# Side-chain swaps in an antibody against a RelE/ParE family toxin

The target is a type II toxin-antitoxin system toxin of the RelE/ParE family, from Campylobacterales: MKLRFEKEFVLSLQRKIQFIALDSLASAKAFQKGILESCEALLEMPYKYRQSLYHDDKNIRDLIYKGYTIIYAIEEEFISVLALINQESYTFKA

The starting binder is an antibody Fv: VH: EVKLLESGGGLVQPGGSQKLSCAASGFTFSSKWMSWVRQAPGKGLEWIGEISPSGSKINYTPSLKDKFIISRDNAKNTLYLQMSKVRSEDTALYYCARLLLPLEAYWGQGTTLTVSS VL: DIVMTQAAFSNPVTLGTSASISCRSSKSIVTSYGDISLYWYLQKPGQSPQLLIYQLDLQASGVPDRFSSSGSGTDFTLRISRVEAEDVGVYYCAQILHDPYTFGGGTKLEIK

Predicted structure:
């Protein structure tokens, strides 16, 4: 099982990291590391988290990290990381 | 800082064997898929294969499958490439790399294998 | 296998002008969620490859904005605006979606 980051997630992460870095580069690096490590841990237990509140699909799950929701999909060969949201601003385009 | 350092290259006779190493530091090696990529003199890049974090799954370029064995030792943070029945066309610079996570993509400096008669 | 095709040489360019490098894939490299899994690497003389662009048009960390990439279907283009002497090297496109992963043959950027 491999981890893949989709473009929407990558862009959202980059924007958040850039915003945090305005106050602290160290905090931005720690946030990126924490997000990515949390995603990597999914490879051991893909169904650890509940079905996504934003999707009607049992293979799409929500991982919570420090007040952010990471939406990911469990596929045959991949865990695809789809989005990083604070819950007020998300609209999923399937 | 992320570092990947390949070693074990050098001169090998045709038909011989060689084992290359890649020492990893600055990241959690045991959680990453790792790849070997080679580059013959004056030529482009060729993906040899990859190995899963636990070492339980290994994928190869099909034409190279019988020549190479990829392995890892997570206790030593080391990736390996075992070569057998080498031929002159296996003369190349051999890189270890993290390819799958583009936010964390990284290539080593490479180690040169020279196959000469 | 997916073949990635590039011309071996770009047209020589004058410093400060733009260069374009083309790449074509023999098959689709689109993910299940619609992203194009196209990558660009630069190999400067005597150095290992470095990632420039991923997922078609996203810049790797530390890569200047003068590097951009676009494309559709199986046809892709890397554009380098305001070419600098440090941009000299060989540019590889790659697909890292379908096993085996494949690189283009490389395009050498030449300065007049």
């Amino acid at each position: 099982m491999k981890l893949r980051f989709e473009k929407e997630f990558v862009l959202s992460l980059q924007r958040k990291i850039q915003f945090i870095a305005l106050d602290s580069l160290a905090s931005a690096k720690a946030f990126q590391k924490g997000i990515l490590e949390s995603c990597e841990a999914l490879l051991e237990m893909p169904y650890k988290y509940r079905q996504s509140l934003y999707h009607d699909d049992k293979n799409i799950r929500d991982l919570i990290y420090k007040g952010y929701t990471i939406i990911y999909a469990i596929e045959e060969e991949f865990i695809s990381v789809l989005a990083l949201i604070n819950q007020e601003s998300y609209t999923f385009k399937a | 800082e992320v570092k990947l350092l390949e070693s074990g290259g050098g001169l090998v006779q045709p038909g011989g064997s060689q084992k290359l190493s890649c020492a990893a530091s600055g990241f959690t090696f045991s959680s990453k898929w790792m790849s070997w990529v080679r580059q013959a003199p004056g030529k482009g890049l060729e993906w040899i294969g990859e190995i899963s974090p636990s070492g339980s799954k290994i994928n190869y370029t099909p034409s190279l499958k019988d020549k190479f064995i990829i392995s890892r030792d997570n206790a030593k943070n080391t990736l390996y490439l075992q070569m057998s029945k080498v031929r002159s066309e296996d003369t190349a610079l051999y890189y270890c790399a993290r390819l799958l996570l583009p936010l964390e993509a990284y290539w080593g400096q490479g180690t040169t294998l020279t196959v000469s008669s | 296998d997916i073949v990635m095709t590039q011309a071996a040489f770009s047209n020589p360019v004058t410093l400060g002008t733009s260069a374009s490098i083309s790449c074509r894939s023999s098959k689709s490299i689109v993910t299940s969620y619609g992203d194009i899994s196209l990558y660009w690497y630069l190999q400067k003389p005597g150095q290992s490859p470095q990632l420039l662009i991923y997922q078609l048009d996203l810049q790797a960390s530390g890569v200047p904005d003068r590097f951009s990439s676009s494309g559709s279907g199986t046809d892709f283009t890397l554009r380098i605006s305001r070419v600098e002497a440090e941009d000299v090297g060989v540019y590889y496109c790659a697909q890292i979606l379908h096993d085996p992963y494949t690189f283009g043959g490389g395009t050498k950027l030449e300065i007049k």

HC and LC mark the antibody's heavy and light chains, and numbering runs sequentially along each chain. Nothing here is measured: every structure and every effect on binding is a model's prediction.

The site spans the target's N-terminal strand (Lys2, Arg4, Phe5), the turn at Glu6 and the following helix (Lys7, Val10, Leu11, Gln14). Nearby are helical Leu36 and Glu40, and a patch around Ala73, Glu75, Ser80 and Leu82. Each design is built on, and compared with, the best one so far, called the template.

## HC Leu100Met and LC Tyr33Val

HC Leu100, in CDR-H3, rests against target Lys2. LC Tyr33, in CDR-L1, covers target Glu6, Ala73, Ser80 and Leu82. What affinity change is expected from swapping them for methionine and valine?

Result: A large predicted decrease. The complex cannot be modelled reliably. Valine may be too short to cover the ring's patch, though either swap could be responsible.

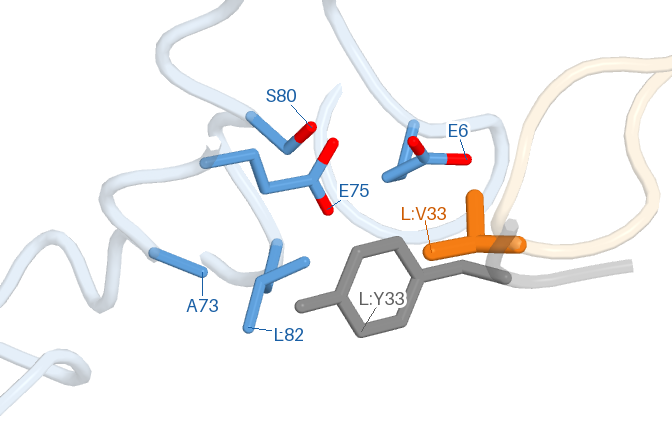
LC Tyr33Val near target Glu6, Ala73, Ser80 and Leu82, with the old side chain gray, the new one orange and target residues blue. These views use one predicted model apiece and draw its polar contacts as dashes; the text goes by what most predictions agree on, which may be fewer bonds.

## LC Tyr54Phe and LC Tyr101Asp

Framework residue LC Tyr54 touches target Val10 and hydrogen-bonds to Gln14. LC Tyr101, in CDR-L3, hydrogen-bonds to target Lys2. Is this design a tighter or looser binder than the template?

Result: Far looser, by prediction, with no dependable binding geometry. Phenylalanine lacks the hydroxyl, and aspartate may fall short of Lys2 despite its complementary charge. Their effects cannot be separated.

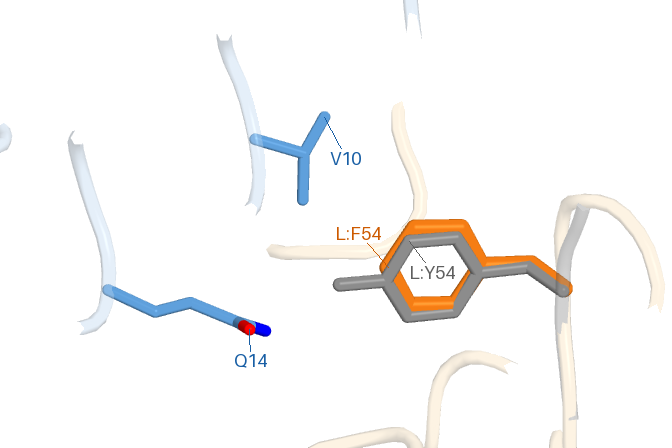
LC Tyr54Phe beside target Val10 and Gln14.

## LC Tyr33Thr

Threonine alone replaces the ring lying across target Glu6, Ala73, Ser80 and Leu82. Does it enhance binding?

Result: No, predicted binding is greatly diminished, and the antibody's placement becomes uncertain. This isolates LC position 33, suggesting that a small branched side chain cannot replace the ring's broad surface.

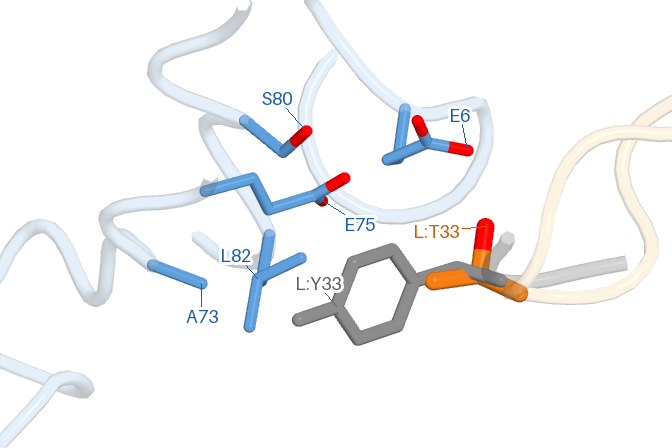
LC Tyr33Thr near target Glu6, Ala73, Ser80 and Leu82.

## LC Asp57His

LC Asp57, in CDR-L2, forms a salt bridge with target Lys7. What is the expected outcome of putting histidine there?

Result: Probably much weaker binding. No trustworthy complex emerges. Histidine is bulkier and lacks the negative charge, so losing the lysine's partner is a plausible cause.

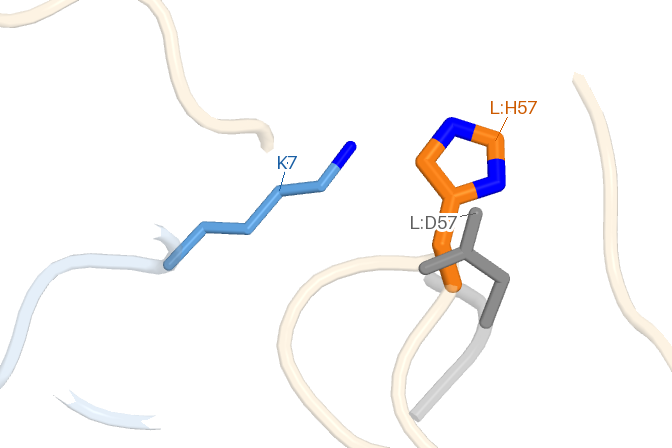
LC Asp57His beside target Lys7.

## HC Leu101Phe

HC Leu101, in CDR-H3, lies against target Leu3 and Phe5. What affinity change is expected with phenylalanine?

Result: None to speak of in the prediction. The ring keeps target Phe5 and exchanges Leu3 for Leu36, apparently an even hydrophobic trade. The template keeps its leucine.

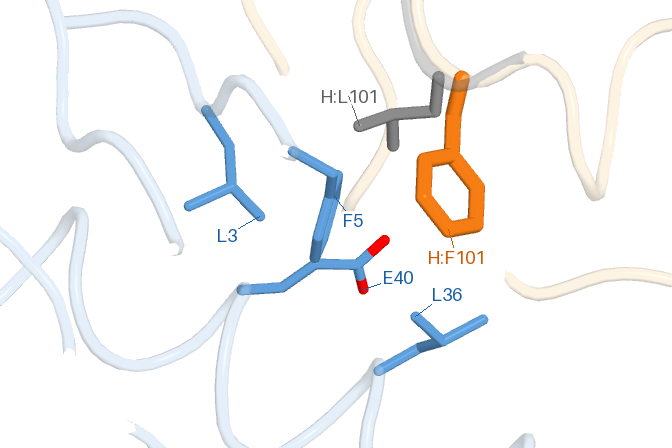
HC Leu101Phe among target Leu3, Phe5 and Leu36.

## LC Thr31Ser and LC Asp57Gly

LC Thr31 touches target Arg4 and hydrogen-bonds to Glu6, while LC Asp57 pairs with target Lys7. Does shrinking both make a tighter or looser binder?

Result: A much looser one is predicted, and its position is unresolved. Serine retains a hydroxyl, but glycine cannot form the salt bridge. That fits the histidine result without clearing serine of blame.

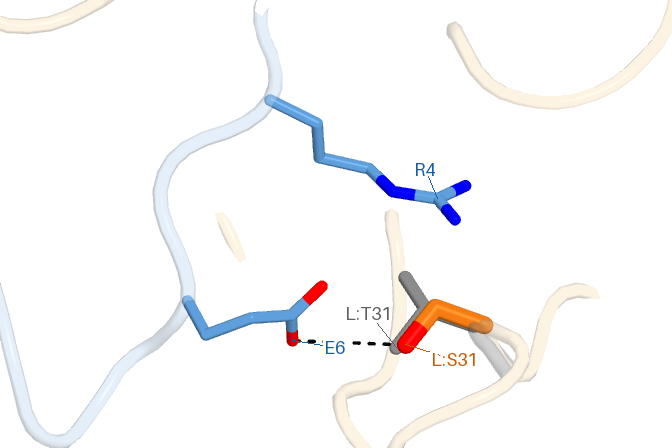
LC Thr31Ser near target Arg4 and Glu6.

## HC Asn59Glu

HC Asn59, in CDR-H2, only grazes target Lys2. Is binding enhanced by glutamate here?

Result: No, predicted binding is diminished, and the modelled arrangement is unreliable. The contacts do not explain why. Target Lys2 already pairs with HC Glu50, so another acid may simply crowd like charges together.

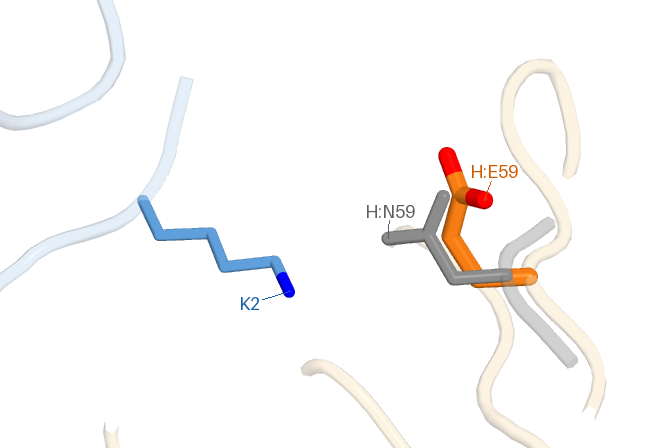
HC Asn59Glu near target Lys2.

## LC Asp35Ser

LC Asp35, in CDR-L1, touches target Lys7 and hydrogen-bonds to its backbone, while sitting close to the likewise negative Glu6. What is the expected outcome with serine?

Result: Probably improved binding. Serine keeps the backbone bond and adds a hydrogen bond to target Glu6, apparently turning repulsion into attraction. This design becomes the template.

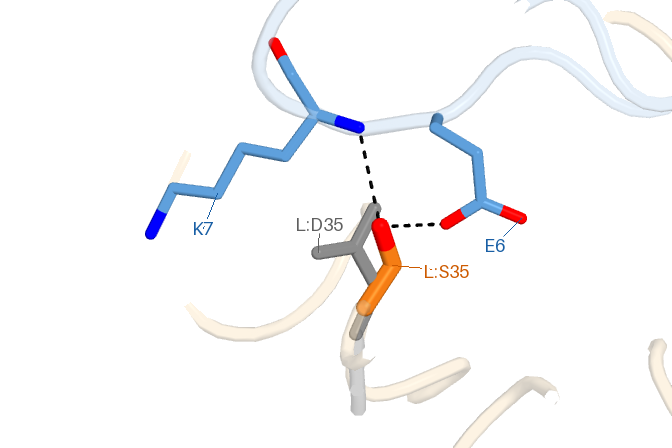
LC Asp35Ser beside target Glu6 and Lys7.

## LC Tyr33His and LC Gly34Trp

In this template, LC Tyr33 contacts target Glu75 as well as Glu6, Ala73, Ser80 and Leu82. LC Gly34 just brushes target Glu6. What affinity change is expected from the two swaps?

Result: A steep predicted drop, with no credible docking. Histidine offers a smaller, more polar ring, and tryptophan may not fit where glycine sits. Either could upset the loop.

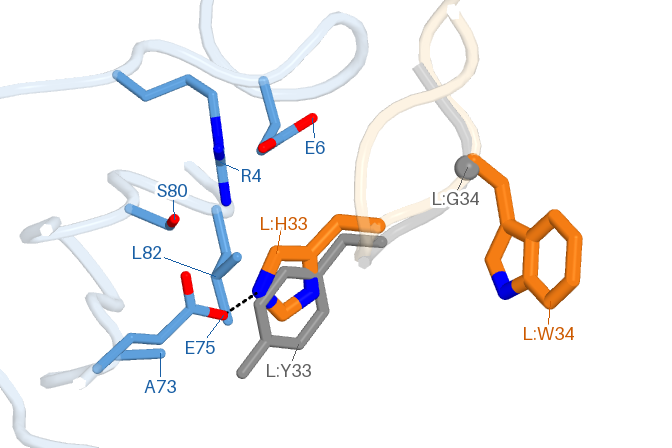
LC Tyr33His and Gly34Trp near target Glu6, Glu75 and Leu82.

## LC Gln55Asn and LC Asp57Ile

LC Gln55 hydrogen-bonds to the backbone of target Phe5, and LC Asp57 forms the salt bridge to target Lys7. Is this design tighter or looser than the template?

Result: Looser, according to the model. Asparagine keeps the backbone bond and both new residues touch target Val10, but the salt bridge disappears. Elsewhere, CDR-H3 gains contacts while LC Thr31 loses some and HC Ser31 loses its bond to target Glu40. The new hydrophobic contact seemingly cannot offset the losses.

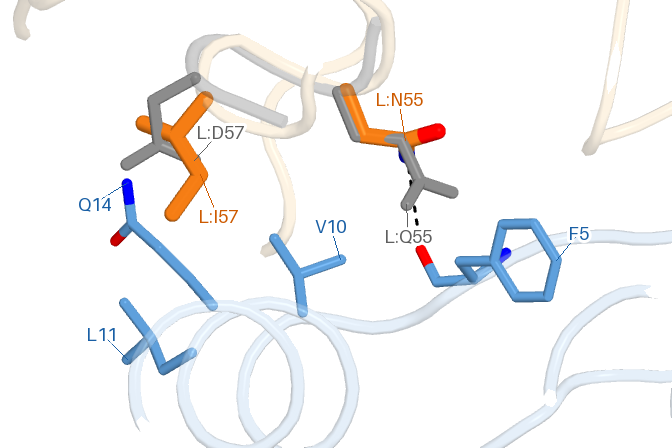
LC Gln55Asn and Asp57Ile near target Phe5 and Val10.

## LC Thr31Ser and LC Tyr33Glu

LC Thr31 meets target Arg4 and Glu6, and LC Tyr33 spans the patch from target Glu6 to Leu82. Do serine and glutamate enhance binding?

Result: No, predicted binding falls sharply, and the model cannot settle on a complex. Glutamate removes the ring and likely brings negative charge near target Glu6 and Glu75. Serine's share remains unknown.

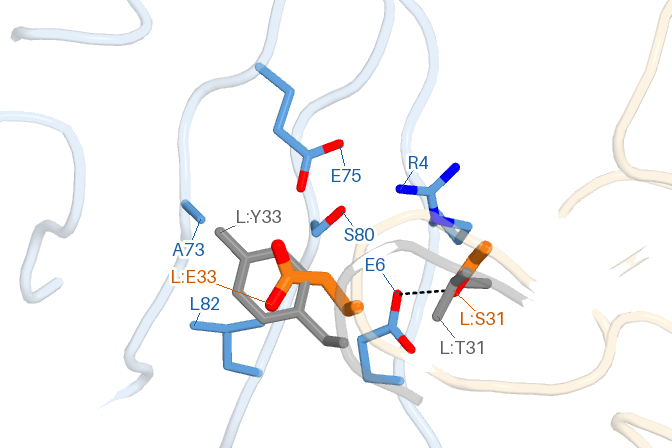
LC Tyr33Glu and Thr31Ser near target Arg4, Glu6 and Glu75.

## LC Leu58Met and LC Tyr101Trp

LC Leu58, in CDR-L2, nestles against target Lys7, Val10 and Leu11. LC Tyr101 hydrogen-bonds to target Lys2. What is the expected outcome of these swaps?

Result: Probably far weaker binding, with no well-defined placement. Tryptophan, like aspartate earlier, removes the tyrosine hydroxyl facing Lys2. That is suggestive, but each came with a second swap.

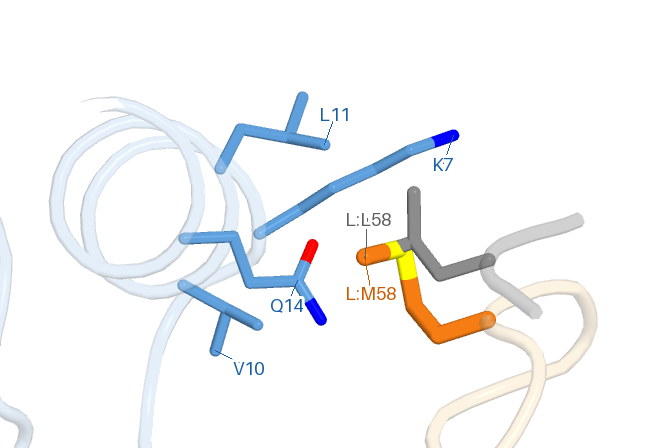
LC Leu58Met beside target Lys7, Val10 and Leu11.

## LC Thr31Pro and LC Tyr54Gln

LC Thr31 hydrogen-bonds to target Glu6 and touches Arg4. LC Tyr54 meets target Val10 and Gln14. What affinity change is expected with proline and glutamine?

Result: A predicted decrease. Proline only skims target Arg4 and Glu75, and glutamine scarcely reaches Phe5. Both original hydrogen bonds vanish, and LC Tyr33 leaves target Glu6. New contacts, including one from the LC Ser32 backbone to target Glu75, apparently do not compensate.

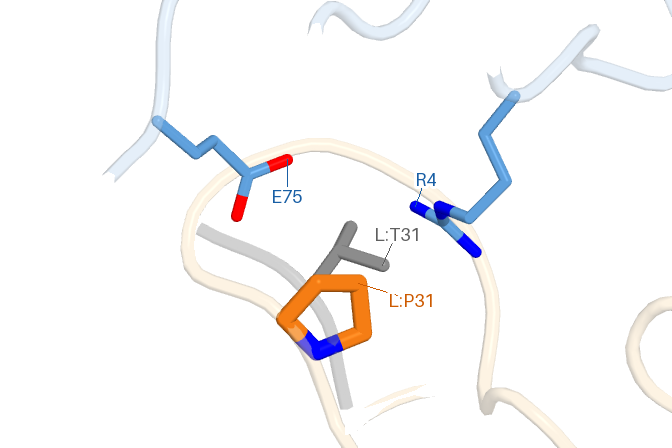
LC Thr31Pro near target Arg4 and Glu75.

## LC Ser37Met and LC Leu58Phe

LC Ser37 has no consistent contact with the target, while LC Leu58 sits against target Lys7, Val10 and Leu11. Do larger side chains make a tighter or looser binder?

Result: Tighter, in the prediction. Methionine reaches target Arg4, and phenylalanine keeps leucine's partners while extending to Gln14. The added coverage probably outweighs losses elsewhere, such as LC Thr31's contact with target Arg4. Neither swap can take sole credit, and both enter the template.

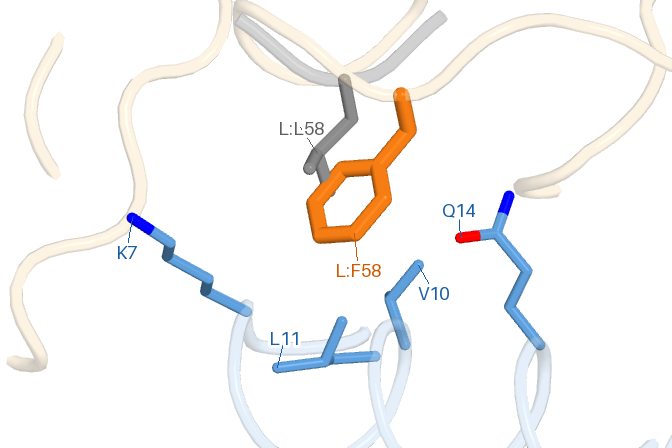
LC Leu58Phe beside target Lys7, Val10, Leu11 and Gln14.

## LC Ser35Lys and LC Met37Glu

LC Ser35 hydrogen-bonds to target Glu6 and the Lys7 backbone, and LC Met37 leans on target Arg4. Is binding enhanced by lysine and glutamate?

Result: No, a large loss is predicted, and the structure is too uncertain to read. The charges look complementary to Glu6 and Arg4, but lysine may be too long for serine's niche, and glutamate gives up a nonpolar surface.

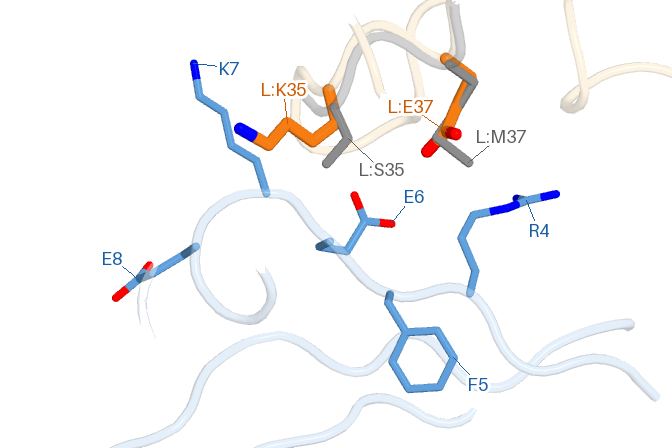
LC Ser35Lys and Met37Glu near target Arg4, Glu6 and Lys7.

## LC Tyr33Trp and LC Ile96Asn

LC Tyr33 now touches target Glu6, Ser80 and Leu82 and hydrogen-bonds to Glu75. LC Ile96, in CDR-L3, makes no lasting target contact. What is the expected outcome of this pair?

Result: Probably improved binding. Tryptophan loses target Ser80 but keeps the other contacts, including the hydrogen bond. Asparagine only brushes target Arg4, yet the adjacent LC Leu97 backbone gains a hydrogen bond to that arginine, and LC Thr31 touches it again. The gain could come from the larger ring, the better hold on Arg4, or both. The template takes both swaps.

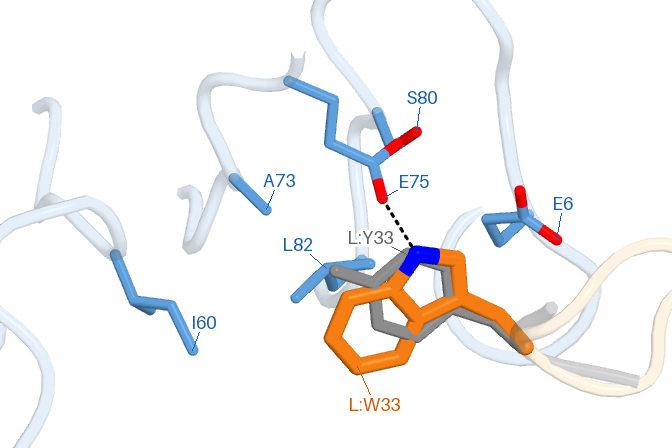
LC Tyr33Trp near target Glu6, Glu75 and Leu82.

## HC Pro102Thr and LC Ser35Gly

HC Pro102, in CDR-H3, fits against target Phe5, Leu13 and Leu36. LC Ser35 bonds to target Glu6 and the Lys7 backbone. What affinity change is expected with threonine and glycine?

Result: A large predicted decrease. Threonine retains only target Phe5. Glycine bonds to target Glu6 through its backbone but loses Lys7. Both sites are thinned out, and both may contribute.

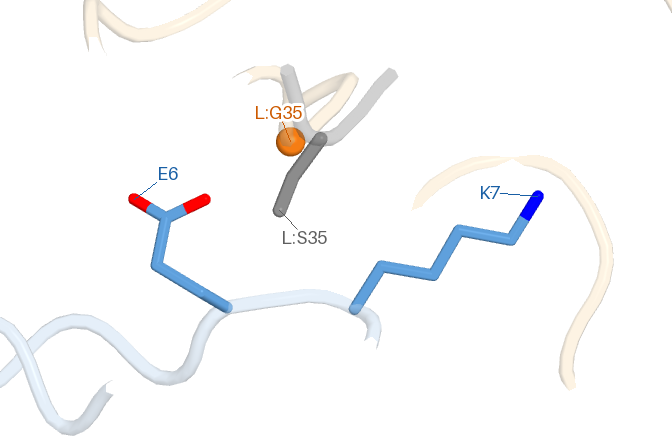
LC Ser35Gly beside target Glu6 and Lys7.

## LC Trp33Asn

LC Trp33 lies against target Glu6 and Leu82 and hydrogen-bonds to Glu75. Does asparagine make a tighter or looser binder?

Result: Much looser, the model predicts. Asparagine keeps the Glu75 bond and touches target Arg4, but leaves Glu6 and Leu82. The antibody shifts: HC Lys32 trades target Glu40 for Glu37, and HC Trp33 and Glu50 release target Lys2. A hydrogen bond alone seems insufficient without the large ring.

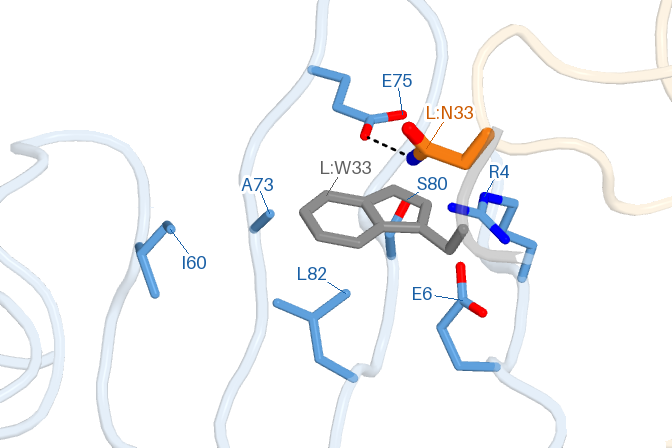
LC Trp33Asn near target Arg4, Glu6, Glu75 and Leu82.

## The best design

The best design carries LC Tyr33Trp, Asp35Ser, Ser37Met, Leu58Phe and Ile96Asn, with the heavy chain unchanged. It is predicted to bind far better than the start, through a confidently modelled interface.

Its sequence: VH: EVKLLESGGGLVQPGGSQKLSCAASGFTFSSKWMSWVRQAPGKGLEWIGEISPSGSKINYTPSLKDKFIISRDNAKNTLYLQMSKVRSEDTALYYCARLLLPLEAYWGQGTTLTVSS VL: DIVMTQAAFSNPVTLGTSASISCRSSKSIVTSWGSIMLYWYLQKPGQSPQLLIYQLDFQASGVPDRFSSSGSGTDFTLRISRVEAEDVGVYYCAQNLHDPYTFGGGTKLEIK

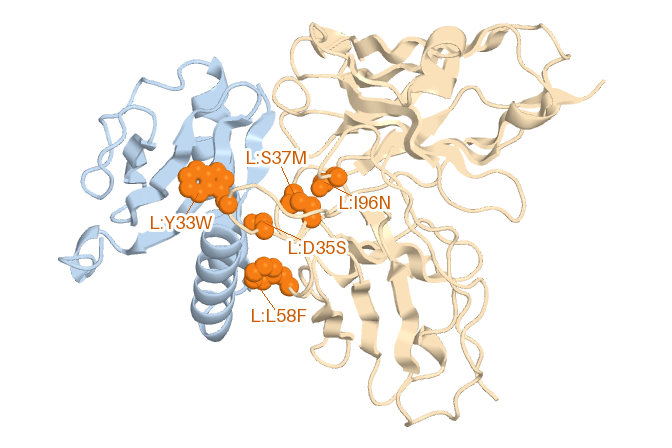
The whole final complex, with the target pale blue, the binder pale orange and side chains that differ from the start as orange spheres.

## What this target wants

The predictions favor a large aromatic residue that can hydrogen-bond at LC 33, over target Glu6, Glu75 and Leu82. Every design with something smaller than tyrosine there fares much worse. At LC 35 they favor a small, neutral hydroxyl that bonds to target Glu6 and the Lys7 backbone. These positions have the clearest single-swap evidence.

LC Met37 against target Arg4 and LC Phe58 along the target's first helix are favored as a pair, as is LC Asn96 together with Trp33. CDR-H3 supplies nonpolar contact, notably Pro102 against target Phe5, Leu13 and Leu36, while HC 101 accepts leucine or phenylalanine.

The modelled interface also keeps HC Trp33, Glu50, Leu100 and LC Tyr101 around target Lys2, and HC Lys32 paired with target Glu40. LC Thr31, Tyr54, Gln55 and Asp57 look best left alone, although most of that evidence comes from paired swaps and Asp57's salt bridge is not among the final modelled contacts.

The predictions argue against placing acids beside target Glu6, and against adding a charge merely because an opposite one lies nearby.